Client: The target is a PTS EIIA type-1 domain-containing protein from Pseudoalteromonas.

Target sequence: MIFSTPIKYAPITQIANPLLHIASPFSGKVLPLIHHPVQLFSTGVLGIGVIVKTNQALMLAPCKGKVIRTTQQGCEFVIRAESGLQLLIHLHIPSEYKKMENLLQHSVGKKSVSPGDVLCYYDVPQDTPILGSLIILNADKLGPCYYPLNNVNAGKDPLITLARACKL

Starting minibinder: NEDEEPTEEELKEFRRLAEEFKRKQEEIREEYFESGGFTEEVLRLLQELFELLEEMRKYPSAYKGNERPKLDNLWRIKTGQ

Computed backbone of the complex, before any changes:
Amino acid sequence: MIFSTPIKYAPITQIANPLLHIASPFSGKVLPLIHHPVQLFSTGVLGIGVIVKTNQALMLAPCKGKVIRTTQQGCEFVIRAESGLQLLIHLHIPSEYKKMENLLQHSVGKKSVSPGDVLCYYDVPQDTPILGSLIILNADKLGPCYYPLNNVNAGKDPLITLARACKL
Amino acid sequence: NEDEEPTEEELKEFRRLAEEFKRKQEEIREEYFESGGFTEEVLRLLQELFELLEEMRKYPSAYKGNERPKLDNLWRIKTGQ
Repeated sequence: MIFSTPIKYAPITQIANPLLHIASPFSGKVLPLIHHPVQLFSTGVLGIGVIVKTNQALMLAPCKGKVIRTTQQGCEFVIRAESGLQLLIHLHIPSEYKKMENLLQHSVGKKSVSPGDVLCYYDVPQDTPILGSLIILNADKLGPCYYPLNNVNAGKDPLITLARACKL
Repeated sequence: NEDEEPTEEELKEFRRLAEEFKRKQEEIREEYFESGGFTEEVLRLLQELFELLEEMRKYPSAYKGNERPKLDNLWRIKTGQ
């Protein structure tokens, strides 16, 4: 298959047979990944996912897992969850703010994370456009995946819900 | 012509392009994770992916089914829609 399984909008209460909830790393409004200004993300070349339009340059670990990669001054983490999902979590802020002096808190260099750990927190001006992204890198064999369009709270609300898939 | 059955030659060429597209996608993923960012090389590879998509769209009879909405979405992104 050339592309990963599509991800669809559904309110969480309307999802039949949910198997796994992935908590949101970001607080804000959920948007389809196709609207990301970075074509590498919006094309789905890396995987399926969503955007969170957020007012805070804060990125939380969505789950317990091992840190596979950290890049971009802590703005990107790849985490392997206990479920076996590989999650790319990315904070998109203007490049002029990606300086160590603005990086207030982070988990760069850590081998593992727990839910709610601060992966990255940047000091940015109040009206800075900020997008968070959560992308499932290994989505080829997944069943239906869903996202809400409502606002979500980081570390608390589901962002992506996997429903009953093919066996495995 | 999307409803017509593709010729054997059209299917063969479309499958060749699809394999190149898949390899290019893997190449982009590898380069992105190796370089850690949106380098000129990642962007050049992404442009090559769009060129493959343009070639694949020349075979409308082979270019159908469940893959079509995803490929059409890539076109929308390339054109800025």

Consultant: All structures and outcomes here are computed, with each effect judged at a predicted interface rather than measured.

Client: With the starting binder as the reference, what does Y32E/L46P do?

Consultant: Predicted binding is reduced. In the reference, binder Y32 lies against target L40 and L46 and hydrogen-bonds to E76, while binder L46 touches target Q39. The variant cannot be placed reliably, so charge repulsion from E76 and a proline-disrupted helix 2 are only possibilities.

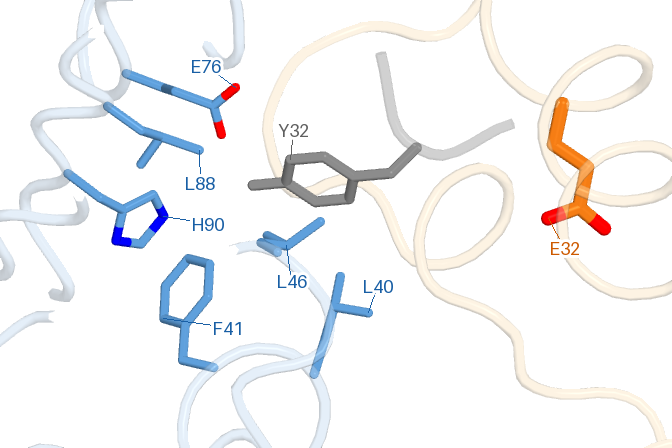
Y32E overlaid on the reference pose, with the old side chain gray, the new one orange, and target residues including L40, L46 and E76 blue. Each close-up shows one of several predicted models, with close polar atoms joined by dashes; the discussion ignores those that don't recur across predictions.

Client: What about N73H/I77V in helix 3?

Consultant: This pair improves predicted binding and becomes the reference. H73 keeps target I34, adds T43 and hydrogen-bonds to the S42 backbone. V77 retains the same neighbours but loses a backbone hydrogen bond to target Q39. Neither edit can be credited alone.

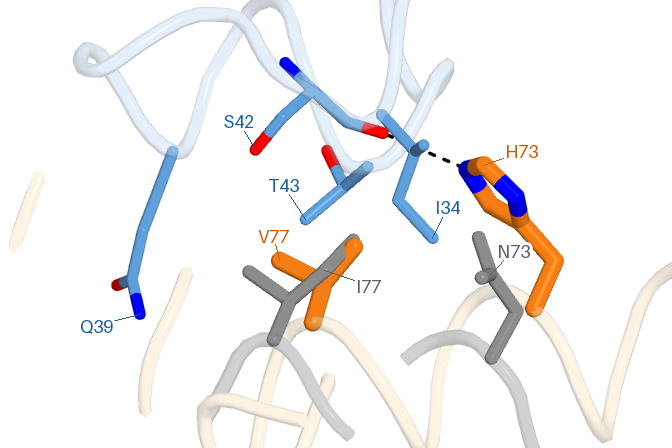
N73H/I77V beside target I34, Q39, S42 and T43.

Client: And V42A in helix 2?

Consultant: Predicted binding improves, so the edit stays. Alanine only grazes target L40, which valine rested against, but binder L43 now reaches that leucine and binder L46 meets target T43. The smaller residue may let the helix settle differently.

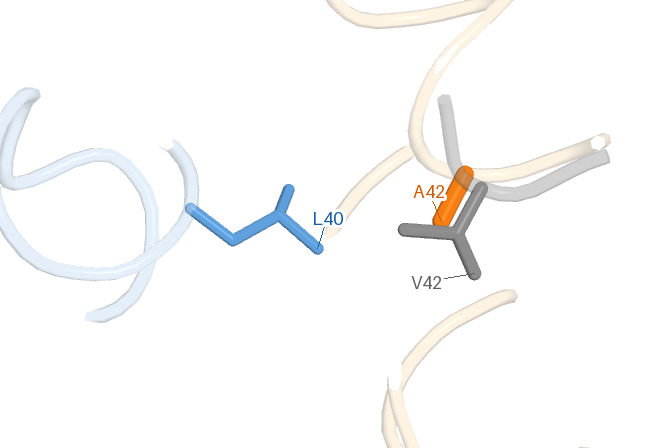
V42A beside target L40.

Client: How does Q25L/A42W fare?

Consultant: It greatly reduces predicted binding. In helix 1, L25 still touches target V45 but cannot make glutamine's hydrogen bond to its backbone. W42 contacts target L40 while binder L43 loses it. The missing bond, the added bulk or both may be responsible.

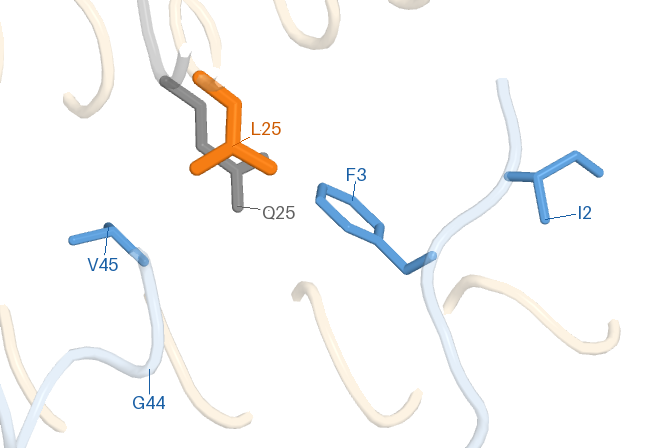
Q25L near target I2, F3, G44 and V45.

Client: What happens with E67Y/L74E in helix 3?

Consultant: Predicted binding drops sharply. Position 67 gives up target M1 and most of its contact with F3, position 74 leaves target T43, and the binder shifts. Glutamate may be costly where leucine was partly shielded from water, though the pair leaves the cause open.

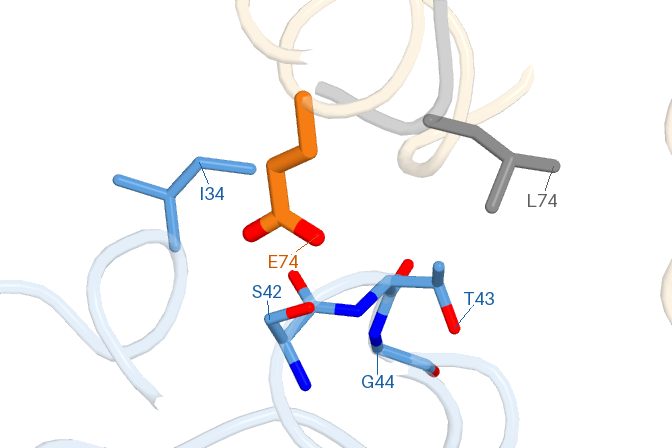
L74E near target I34, S42, T43 and G44, with the old binder overlaid on the new pose.

Client: And K70F, in the same helix?

Consultant: Predicted binding is improved, and the reference takes this edit. Lysine touches target F3, whereas phenylalanine also reaches I2 and G44. An aromatic ring plausibly suits this nonpolar patch better than a charged chain.

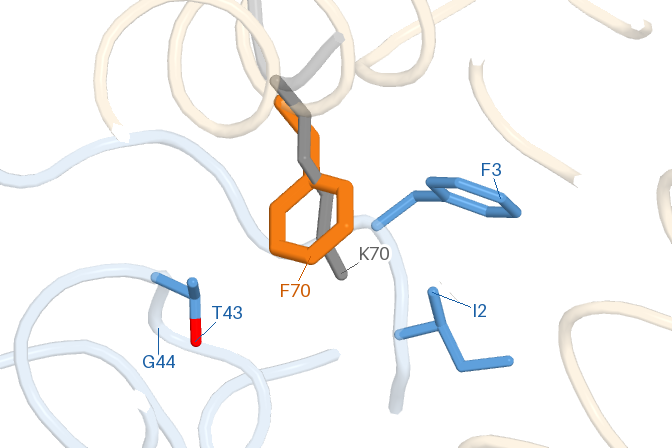
K70F among target I2, F3, T43 and G44.

Client: What does F38V do in the loop after helix 1?

Consultant: It improves predicted binding and is carried forward. Valine keeps target V38 and L40 but gives up the ring's contacts with F41 and H90, while binder R29 regains contact with target L46. The contacts do not clearly explain the gain.

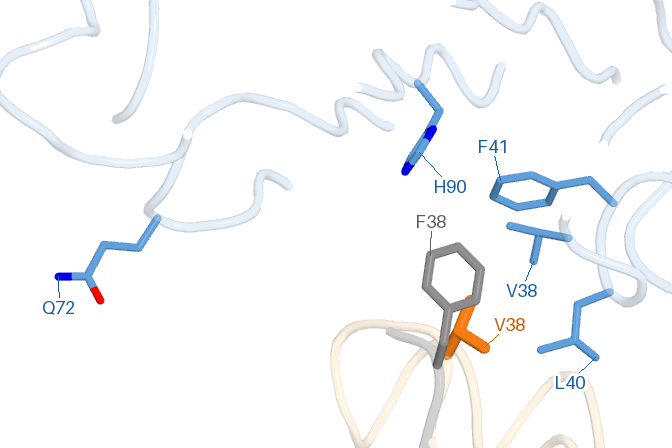
F38V near target V38, L40, F41 and H90.

Client: How about F21V/L46H?

Consultant: There is a large reduction in predicted binding. In helix 1, valine scarcely reaches target F3, which F21 lay against. H46 adds a hydrogen bond to target T43, but that may not repay the lost aromatic contact or the cost of putting a polar ring beside target L40.

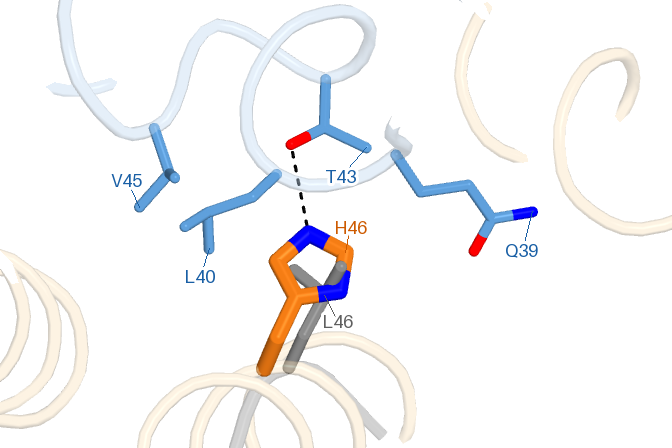
L46H beside target Q39, L40, T43 and V45.

Client: And E19R/L74V?

Consultant: Predicted binding improves, making this the reference. R19 in helix 1 reaches target M1, where glutamate had no lasting contact, while V74 largely withdraws from target T43. Binder K22 gains a hydrogen bond to the target I2 backbone and a salt bridge with D140. The benefit may be indirect, and either edit could supply it.

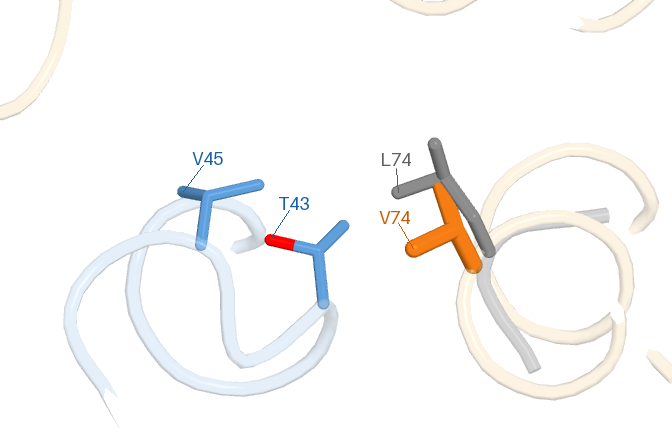
L74V near target T43 and V45.

Client: What comes of F21I/K22F?

Consultant: Predicted binding is strongly reduced. Position 21 trades target F3 for I2, and F22 loses lysine's links to target M1, I2 and D140. Phenylalanine offers neither the charge nor the side-chain hydrogen bond, although the edit at 21 may also contribute.

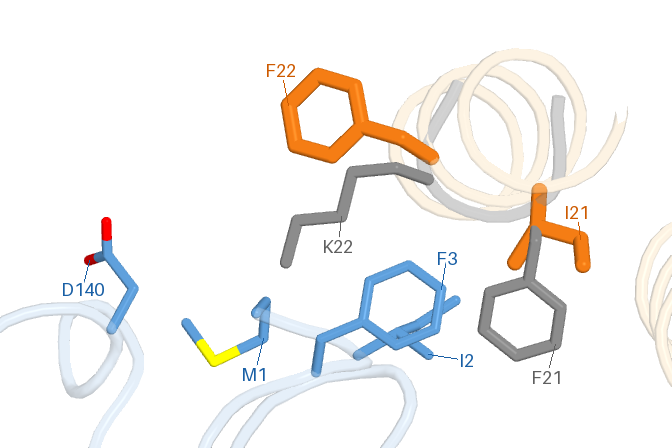
F21I/K22F near target M1, I2, F3 and D140.

Client: And F50N in helix 2?

Consultant: This edit alone greatly reduces predicted binding. Phenylalanine spans target Q39 and T43, while asparagine only brushes Q39. Even these polar residues seem to favor a broad nonpolar surface against them.

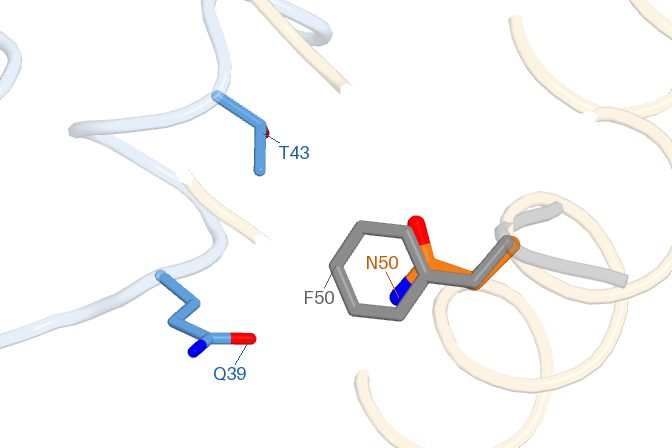
F50N beside target Q39 and T43.

Client: How does F21V/R29K compare?

Consultant: Predicted binding is reduced. V21 still touches target F3 here. In helix 1, R29 hydrogen-bonds to the backbones of target L46 and L137, but lysine keeps only the L137 bond. Arginine's branched tip may bridge them better, though its effect is not isolated.

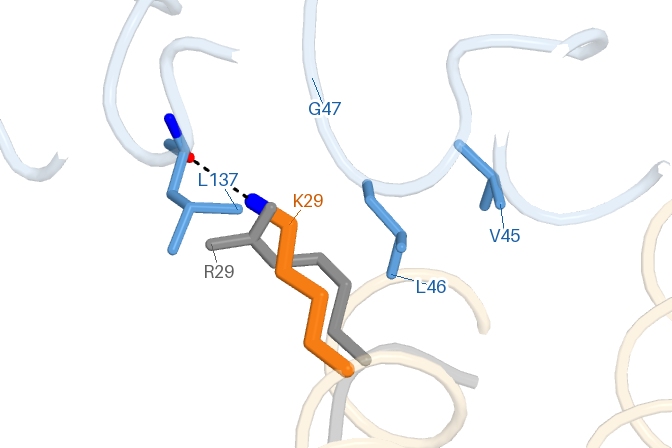
R29K near target V45, L46, G47 and L137.

Client: What about Q25V/F50H?

Consultant: The pair lowers predicted binding. V25 touches target I2 and V45 but lacks the bond to the V45 backbone, and H50 only skims target Q39 and T43. Both losses resemble those in earlier variants at these positions.

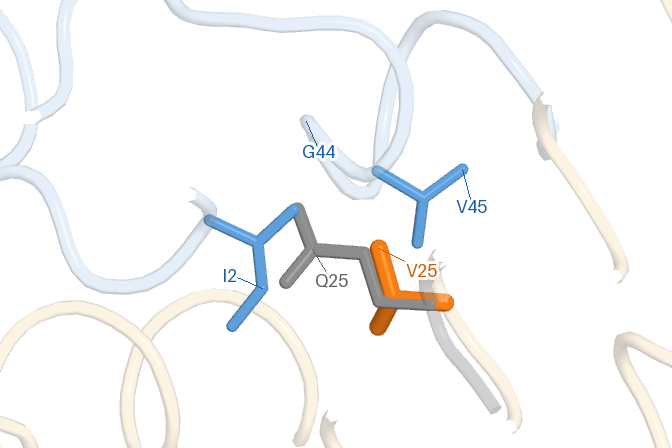
Q25V near target I2, G44 and V45.

Client: And L46F?

Consultant: Predicted binding declines. The ring keeps leucine's contacts with target Q39 and L40 and adds T43 and V45, yet binder F50 loses target Q39 and T43. The larger residue appears to gain its contacts at a valuable neighbour's expense.

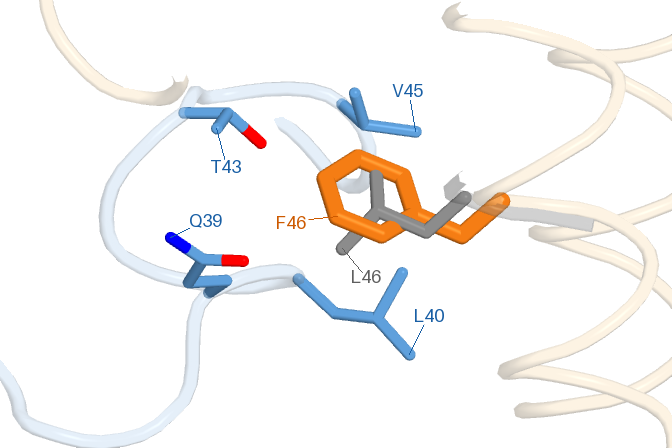
L46F among target Q39, L40, T43 and V45.

Client: What does F33M/L46P do?

Consultant: It reduces predicted binding substantially. F33, at the end of helix 1, rests on target R69, L88 and L137 and makes a backbone hydrogen bond to R69. Methionine touches only target V78. P46 loses target Q39, hardly meets L40 and may distort helix 2.

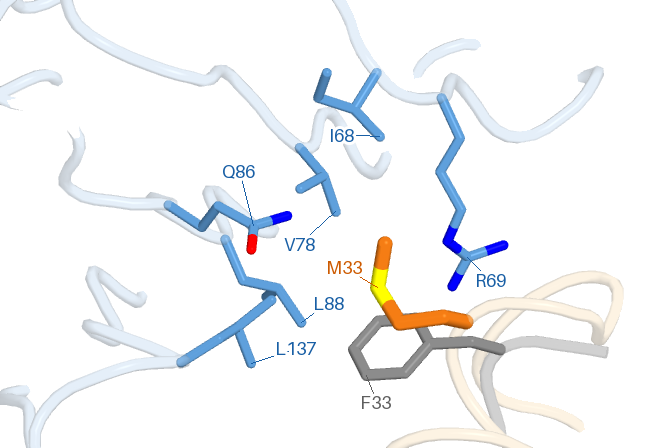
F33M near target R69, V78, L88 and L137.

Client: How about Y32R?

Consultant: Predicted binding is reduced. Arginine keeps target L46 and forms a salt bridge with E76, but loses tyrosine's contact with target F41 and hydrogen bond to Q72. Binder F33 also loses target L88 and L137. This mixed surface seems to prefer a hydroxyl-bearing ring to a complementary charge.

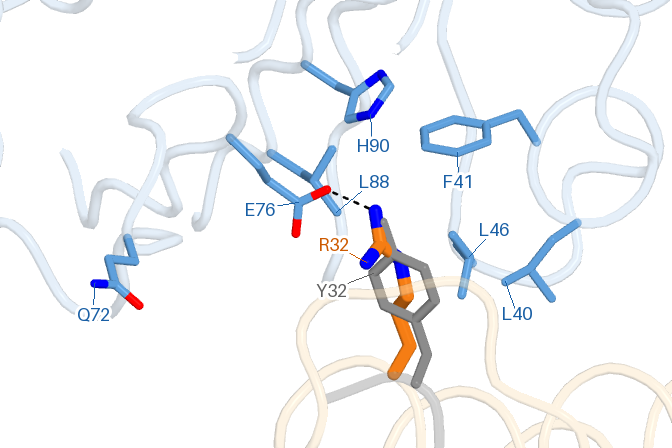
Y32R among target F41, L46, Q72 and E76.

Client: And R29P/R76L?

Consultant: Predicted binding falls steeply. P29 still touches target L46 but loses the bonds to the L46 and L137 backbones, and may bend helix 1. In helix 3, L76 retains little of arginine's contact with target I34. The binder also shifts, and either edit could contribute.

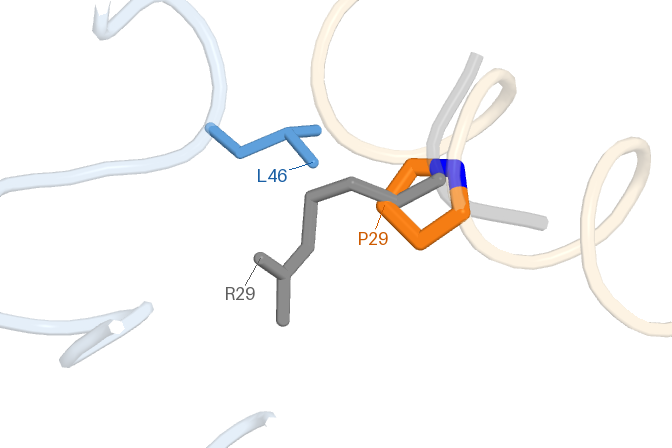
R29P beside target L46, with the old binder overlaid on the new pose.

Client: Which variant ranks best overall?

Consultant: The one carrying E19R/F38V/V42A/K70F/N73H/L74V/I77V. Its predicted binding is greatly improved over the start, and its interface is modelled with confidence.

Its sequence is: NEDEEPTEEELKEFRRLAREFKRKQEEIREEYFESGGVTEEALRLLQELFELLEEMRKYPSAYKGNERPFLDHVWRVKTGQ

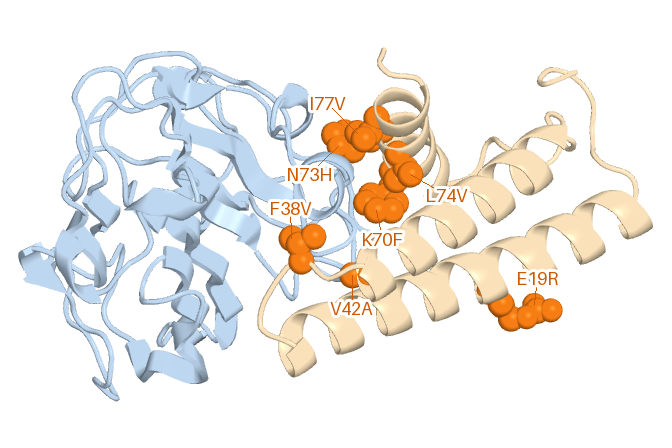
The final complex, with the target pale blue, the binder pale orange and side chains differing from the start as orange spheres.

Client: So what does this target want from a binder?

Consultant: The predictions favor aromatic rings spread across the interface: binder F21 and F70 against target F3, F50 across target Q39 and T43, F33 by target R69, L88 and L137, and Y32 against target F41 while bonding to Q72 and E76. Single edits support the choices at 32, 50 and 70, whereas 21 and 33 rest on paired edits.

They also favor polar side chains that reach the target's backbone, again on paired evidence: binder K22 to target I2, with a salt bridge to D140, Q25 to target V45, R29 to target L46 and L137, and H73 to target S42. Around target L40, modest nonpolar residues do best, with valine at binder 38, alanine at 42 and leucine at 46. Valine is also accommodated at 74 and 77.

The predictions argue against prolines in the interface helices, extra bulk at 42 or 46, glutamate at 74, and replacing the rings at 32 or 50 with charged or small polar groups. An added contact or salt bridge may not help if it displaces the interactions around it.